The binder covered a helical face of a hemerythrin HHE cation-binding domain protein from Leptospira, where a hydrophobic patch lay beside a row of basic side chains. The starting design was a 65-residue minibinder of two helices joined by a loop. All structures and effects described here were computed, and none was confirmed by experiment.

Target sequence: MQSEIYKRQNAGLKRLALELTRILRTESVEKRVSEVIDILASINAKFSEHIMTESNLILFEILPEIELRSTEFGFCERSSRNELKNQIRKYVTNWSLPSKILEKPESFVEDSNELVESLLLRLQKETDLLFPILGDPMLVSSEKI

Starting binder sequence: MKELLKEFLEEYGDAEEDRLEAIEEAAKNPGFKKEYKRLIKQYDEFFKRAEEVIEKLIKEIEEEE

Backbone model:
């Protein structure tokens, strides 16, 4: 239940990041500023929700049942999550005004590319490291036997 | 057991900071208010569950002594 929500959030954030990238690469940001602002707000809000869902999964589902190894737990480390969360918040706050984007569109594109790269890398690590643990109830049951 | 308690306490502290930040962001960005109200409620539910687990872990550690 929470794991399905987590996987859907992962996919939704990937789609938002790729849509932002598409606009930045194929269209003038100046022509679609309102749509861009909506995407930024969605990324910030949905990533925050995603991190809370992840914390719920790690603390209440994974750690009590599986006894994470140090490699898997390293991915789940608080400082790594907090760095990206802070990066996204600062980015969205910095570019929350259409006039600022229109004033410095090249700086906005540079910051956006950095954010998307960090976000997509994180989301791929979730897919590689956490989804296998979450997606196999039979393996989890076998480990408890 | 002590390591799991440490992880819960650290995540609890992170969640409290995140909740305060969500309140601040909702105040700055009215368009965020609806989504952040949901998020703040999720943090409150997290705190309830975490406090129960933390209390249980403390009792188990004390019984080992």
């Amino acid at each position: 239940m929470q794991s399905e929500i987590y996987k859907r959030q992962n996919a939704g954030l990937k789609r938002l990041a790729l849509e932002l990238t598409r606009i930045l690469r194929t269209e003038s940001v100046e022509k679609r500023v309102s749509e861009v602002i909506d995407i930024l707000a969605s990324i910030n809000a949905k990533f925050s929700e995603h991190i809370m869902t992840e914390s719920n999964l790690i603390l209440f589902e994974i750690l009590p049942e599986i006894e994470l190894r140090s490699t898997e737990f390293g991915f789940c480390e608080r400082s790594s999550r907090n760095e990206l969360k802070n990066q996204i918040r600062k980015y969205v706050t910095n570019w929350s005004l259409p006039s600022k984007i229109l004033e410095k569109p090249e700086s906005f594109v540079e910051d956006s590319n950095e954010l998307v790269e960090s976000l997509l890398l994180r989301l791929q690590k979730e897919t590689d490291l956490l989804f296998p643990i979450l997606g196999d109830p039979m393996l989890v049951s076998s480990e408890k036997i | 057991m002590k390591e799991l308690l440490k992880e819960f306490l650290e995540e609890y502290g992170d969640a409290e900071e995140d909740r305060l930040e969500a309140i601040e962001e909702a105040a700055k960005n009215p368009g965020f208010k609806k989504e952040y109200k949901r998020l703040i409620k999720q943090y409150d539910e997290f705190f309830k569950r975490a406090e129960e687990v933390i209390e249980k872990l403390i009792k188990e550690i004390e019984e080992e002594e």

Every replacement was made in the binder, on the running best, which was initially the starting design.

## Mutant 1: F8Y

Introducing F8Y greatly raised predicted affinity. The ring, on the first helix, still lay against target L59 and F60, while its new hydroxyl hydrogen-bonded to the L59 backbone, probably anchoring it. Elsewhere, binder Q42 gained contacts, and binder E11 and Y36 lost hydrogen bonds. This mutant became the running best.

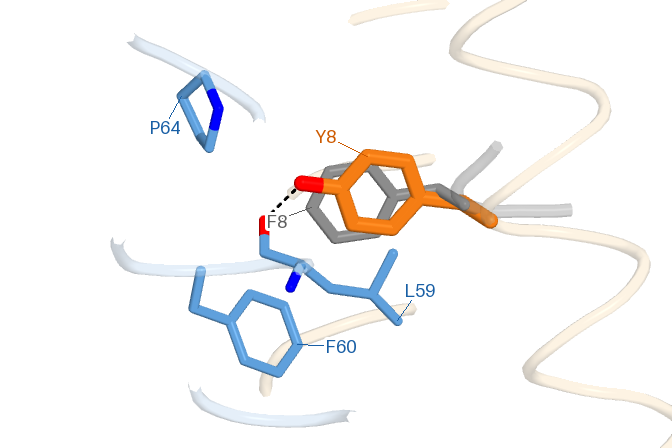
F8Y with target L59, F60 and P64, showing the old side chain in gray, the new in orange and target residues in blue. In every panel, a dashed line is a polar contact in that particular model; the text counts only contacts that most of the models share.

## Mutant 2: K56E

As a variant of the running best, K56E was predicted to bind far more weakly. Neither residue at this second-helix position made steady target contact. Binder Q42 lost its contacts with target M52 and T53, and binder E11 regained a hydrogen bond to target S55, but these shifts did not clearly explain the decline. The mutant was discarded.

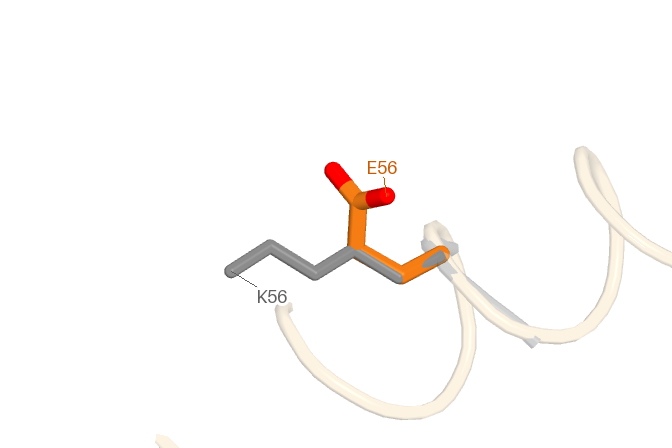
K56E, with the old binder laid onto the new pose and no target residue near enough to draw.

## Mutant 3: F32L, Y36W and K56E

Together, F32L, Y36W and K56E were computed to be strongly favorable. In the loop, L32 kept contact with target A41 but gave up S42. On the second helix, tyrosine 36 had rested on target A45, whereas the broader tryptophan spanned N44, A45 and S48, plausibly burying more surface. E56 again made no steady contact. The gain could not be assigned to one replacement, and all three were carried forward, including K56E despite its result alone.

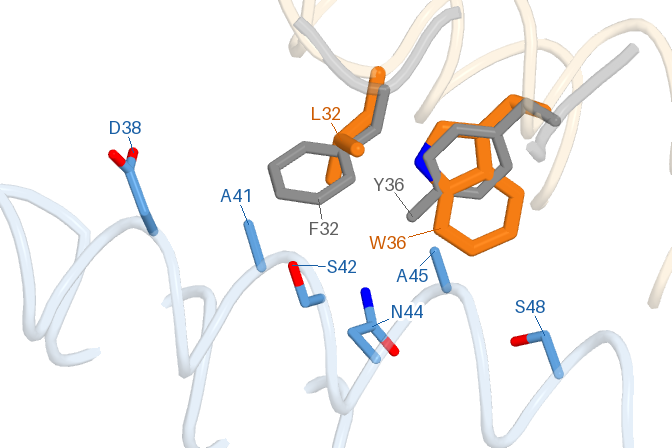
Y36W and F32L with target A41, S42, N44, A45 and S48.

## Mutant 4: K37E

Introducing K37E left predicted affinity about the same. Neither side chain at this second-helix position engaged the target steadily, consistent with the tolerated charge reversal. The running best was unchanged.

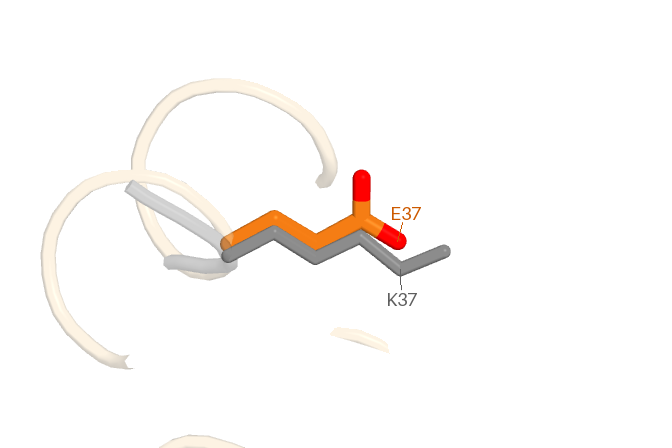
K37E, with no target residue near enough to draw.

## Mutant 5: E11R

The E11R variant was predicted to bind about as well as the running best. The first-helix glutamate had contacted target L59 and R78 and formed a salt bridge with R81. Arginine placed a like charge near R81, but lay against I58 and L59 and hydrogen-bonded to S55 and the C76 backbone. These gains may have offset the lost salt bridges, including those of binder E7 and E10. It was not retained.

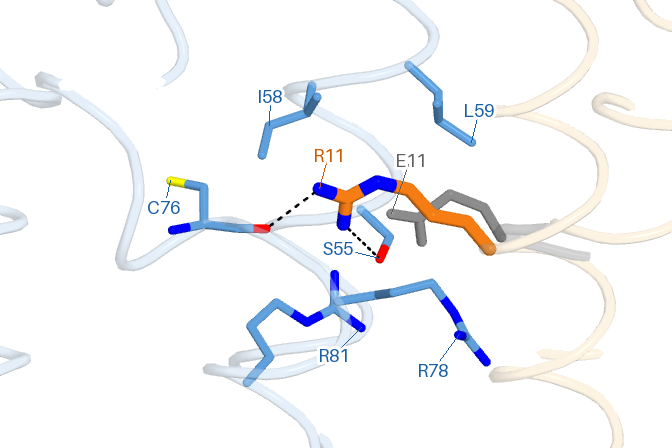
E11R with target S55, I58, L59, C76, R78 and R81.

## Mutant 6: E7D, Y8F and L39R

The combination of E7D, Y8F and L39R was strongly unfavorable in the prediction. D7 touched target L63 instead of pairing with R69, and F8 lacked the hydrogen bond to L59. On the second helix, R39 gained a salt bridge with target E49 and a hydrogen bond to the A45 backbone, but lost leucine's packing against S48 and M52. Reversing the earlier F8Y gain probably contributed, although no replacement was isolated here. The set was discarded.

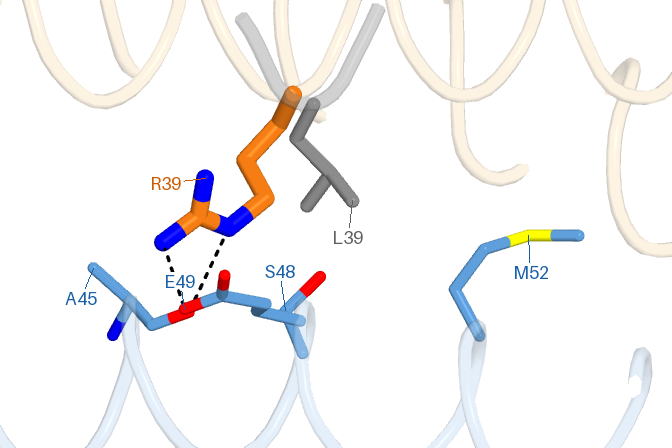
L39R with target A45, S48, E49 and M52.

## Mutant 7: D14A

Introducing D14A roughly preserved predicted affinity. Alanine, on the first helix, still touched target R78 but lacked aspartate's salt bridge to it and hydrogen bond to N82. Those polar contacts apparently added little, perhaps because water competed for them. D14 was kept.

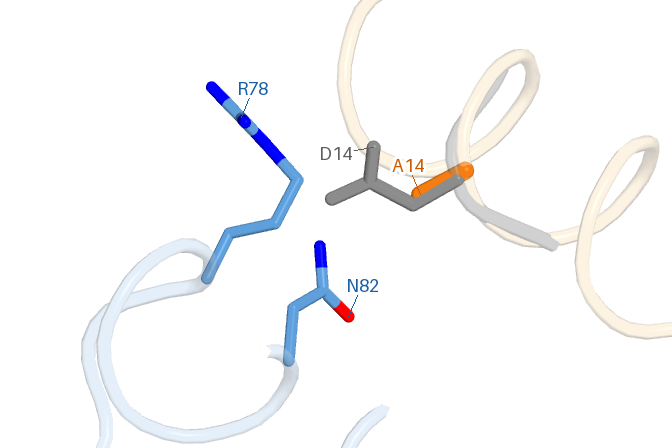
D14A with target R78 and N82.

## Mutant 8: L4F, W36L and R49K

The variant carrying L4F, W36L and R49K was predicted to be a far weaker binder. Previously, L4 had grazed target L63, W36 had covered N44, A45 and S48, and R49 had rested on F60. Loss of the broad tryptophan ring was a plausible cause, but the mutant could not be placed reliably, leaving the contributions unresolved. None was adopted.

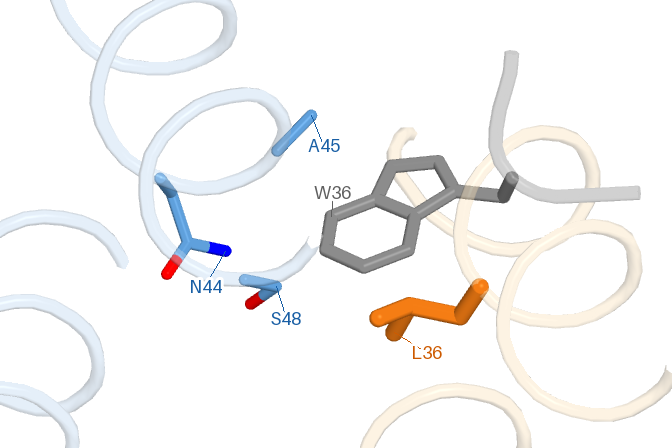
W36L with target N44, A45 and S48.

## Mutant 9: R49V

R49V had little computed effect on binding. Valine contacted target F60 from the second helix just as arginine had, suggesting that nonpolar contact sufficed without the charge. The running best stood.

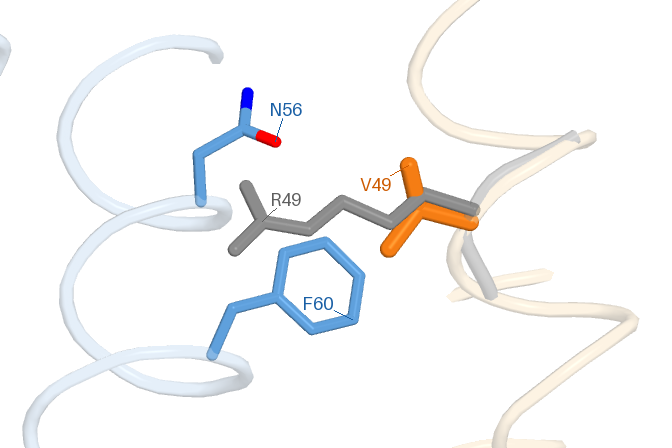
R49V with target N56 and F60.

## Mutant 10: L4P, E7S and A50F

Introducing L4P, E7S and A50F sharply lowered predicted affinity. L4 and A50 had only brushed target L63 and F60, respectively, while E7 had paired with R69. No dependable binding arrangement emerged. Proline might have disturbed the first helix, or phenylalanine crowded F60, but these possibilities were not separated. The mutant was set aside.

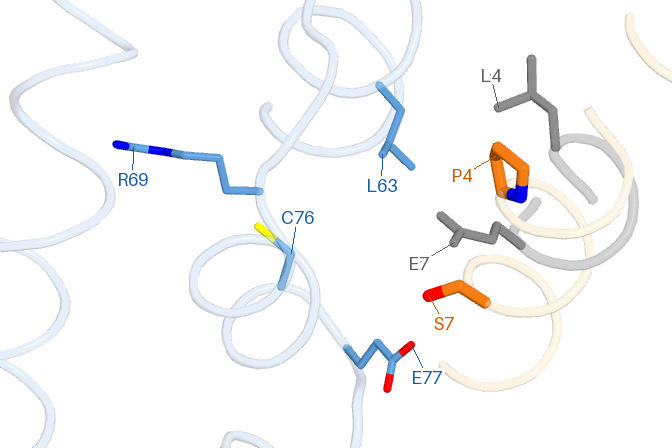
E7S and L4P with target L63, R69, C76 and E77.

## Mutant 11: E11S

As a variant of the running best, E11S was predicted to be about equally effective. Serine kept contact with target L59 but not R78 or R81, and binder E7 lost its salt bridge to target R69. Together with E11R, this suggested that position 11 did not require a negative charge. E11 remained in place.

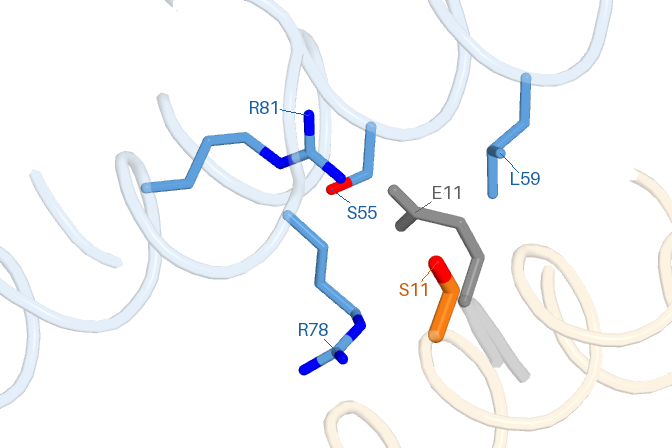
E11S with target S55, L59, R78 and R81.

## Mutant 12: F46Y

F46Y was computed to be unfavorable. The second-helix ring kept its contacts with target M52, L59 and F60 and additionally reached S55 and N56, yet gained no hydrogen bond. Unlike the hydroxyl at position 8, this one may have been shielded from water without finding a partner. Phenylalanine was retained.

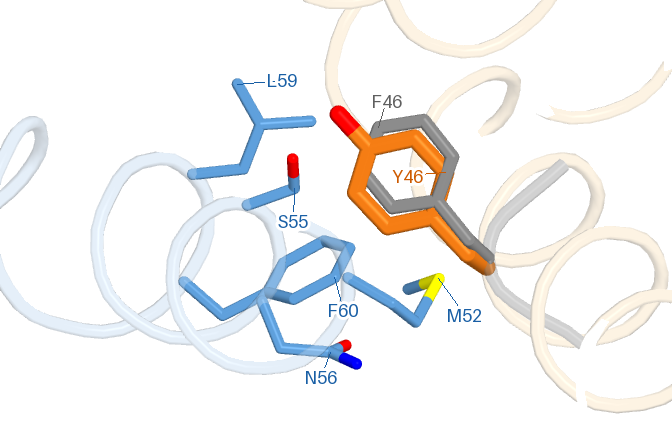
F46Y with target M52, S55, N56, L59 and F60.

## Mutant 13: E10H, E11H and Y43S

Introducing E10H, E11H and Y43S greatly reduced predicted affinity. The glutamates had paired with target R78 and R81, and Y43, on the second helix, had lain against M52. The mutant's placement was uncertain. Since position 11 had tolerated other residues, loss of the Y43 ring was a reasonable suspect, though not isolated. The set was dropped.

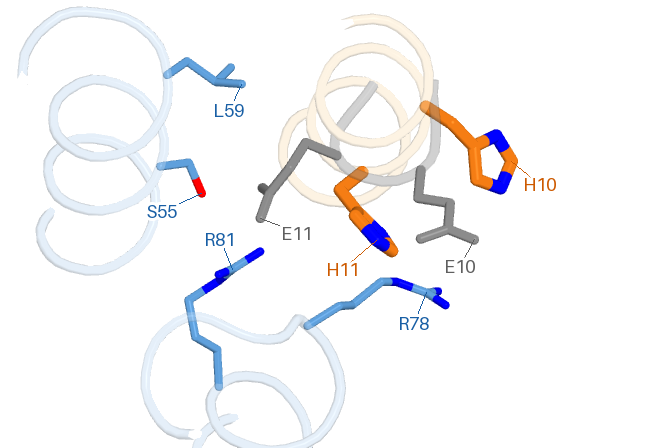
E11H and E10H with target S55, L59, R78 and R81.

## Mutant 14: L4F, E7Q and Y8W

The variant with L4F, E7Q and Y8W was predicted to bind more weakly than the running best. F4 packed against target L63, and Q7 exchanged the R69 salt bridge for a hydrogen bond to the C76 backbone. W8 still covered L59 and F60 but lacked tyrosine's backbone hydrogen bond, one possible reason for the decline. Salt bridges to target R78 also rearranged. The mutant was not kept.

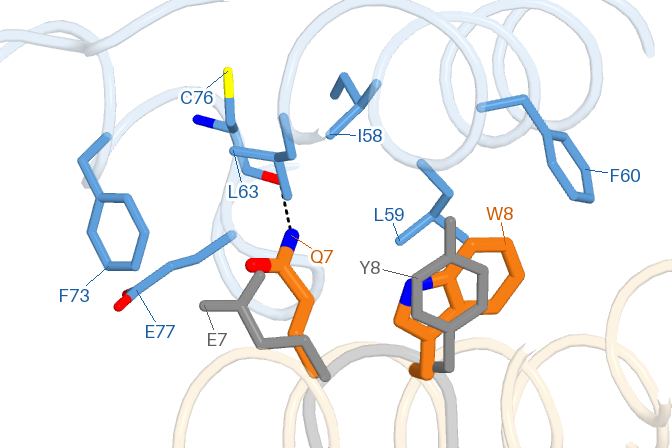
E7Q and Y8W with target I58, L59, F60, L63 and C76.

## Mutant 15: Y8F, E25A and I54F

Y8F, E25A and I54F were jointly unfavorable in the model. F8 again lacked the hydrogen bond to target L59, and A25, on the first helix, lost a salt bridge with R89. Position 54 made no steady contact before or after. The result agreed with a preference for tyrosine at position 8, although lost salt bridges, including those of binder E7 and E24, could have contributed. None was carried forward.

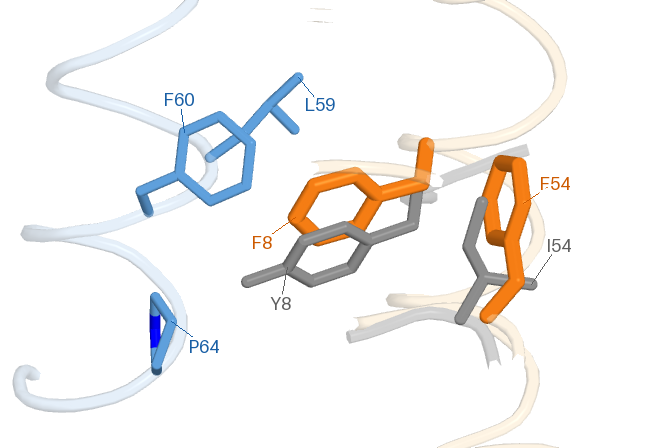
Y8F and I54F with target L59, F60 and P64.

## Mutant 16: L4W

Introducing L4W strongly lowered predicted affinity. Tryptophan pressed against target L63, which leucine had only skimmed, while binder E7 lost its salt bridge to R69 and binder D18 its packing against K85. The bulky ring may have shifted the first helix, though the contacts did not fully account for so large a loss. L4 stayed.

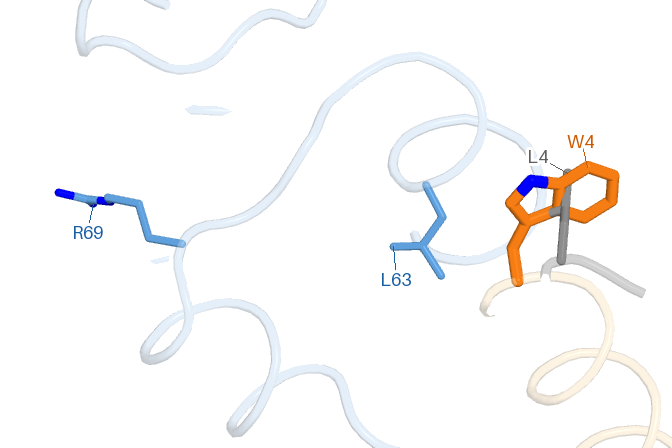
L4W with target L63 and R69.

## Mutant 17: Y43D

Relative to the running best, Y43D was predicted to be a much weaker binder. Tyrosine had covered target M52, and with aspartate no reliable complex was obtained. A short, charged side chain was probably ill suited to this hydrophobic contact, supporting the suspicion about Y43S. The replacement was discarded.

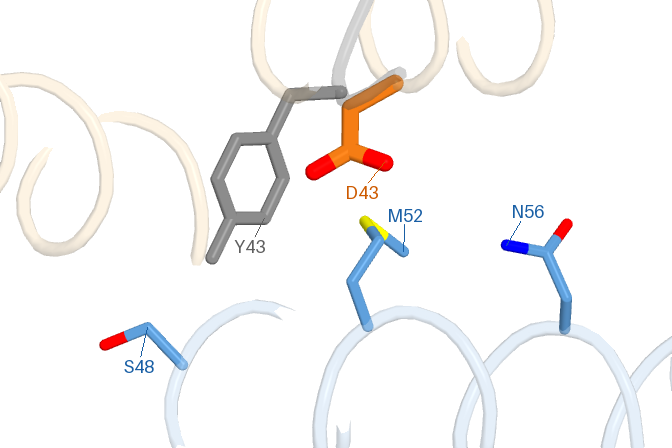
Y43D laid onto the earlier design's pose, with target S48, M52 and N56.

## Mutant 18: E7L

E7L was computed to be favorable. Leucine gave up the salt bridge with target R69 and packed against L59, probably extending the hydrophobic contact beside binder Y8. Binder E11 and D14 also gained salt bridges with target R78 and R81, respectively. This mutant became the running best.

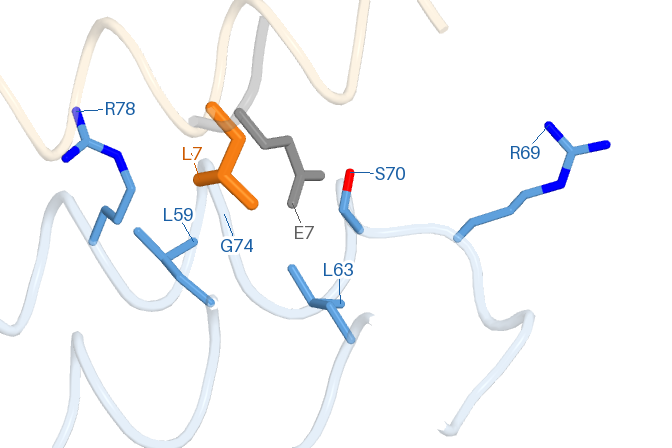
E7L with target L59, L63, R69, S70, G74 and R78.

## Resulting design and target preferences

The best design overall carried E7L, Y8 from F8Y, F32L, Y36W and K56E. Its interface was modelled confidently, and it was predicted to bind far better than the starting design.

Final binder sequence: MKELLKLYLEEYGDAEEDRLEAIEEAAKNPGLKKEWKRLIKQYDEFFKRAEEVIEELIKEIEEEE

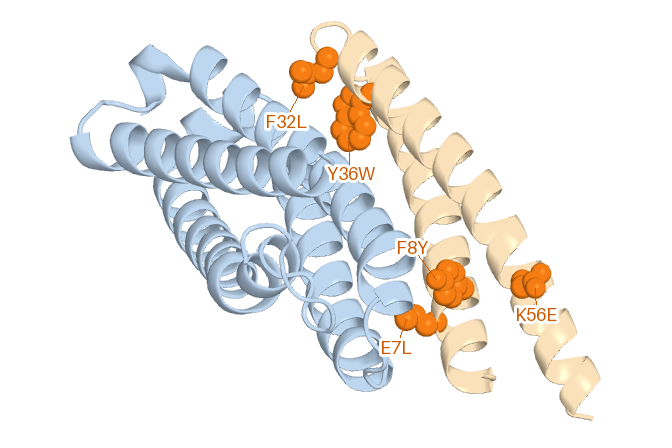
The final complex, with the target in pale blue, the binder in pale orange and side chains differing from the start as orange spheres.

The predictions favored nonpolar coverage of target M52, L59 and F60: leucine at binder position 7, phenylalanine at 46, tyrosine at 43, and tyrosine at 8, whose hydroxyl reached the L59 backbone. Tryptophan at 36 and leucine at 32 covered target A41 to S48, although they were supported only as part of a combination, and L39 bridged toward M52.

Acidic residues on the binder's first helix complemented target R78, R81, K85 and R89, but the charges at 11 and 14 were individually dispensable, as were those at 37 and 49 on the second helix. The predictions argued against tryptophan at 4, aspartate at 43, tyrosine at 46, K56E on its own and loss of the hydroxyl at 8. Overall, they favored well-fitted hydrophobic side chains, with polar groups in the central patch only where the target offered a partner.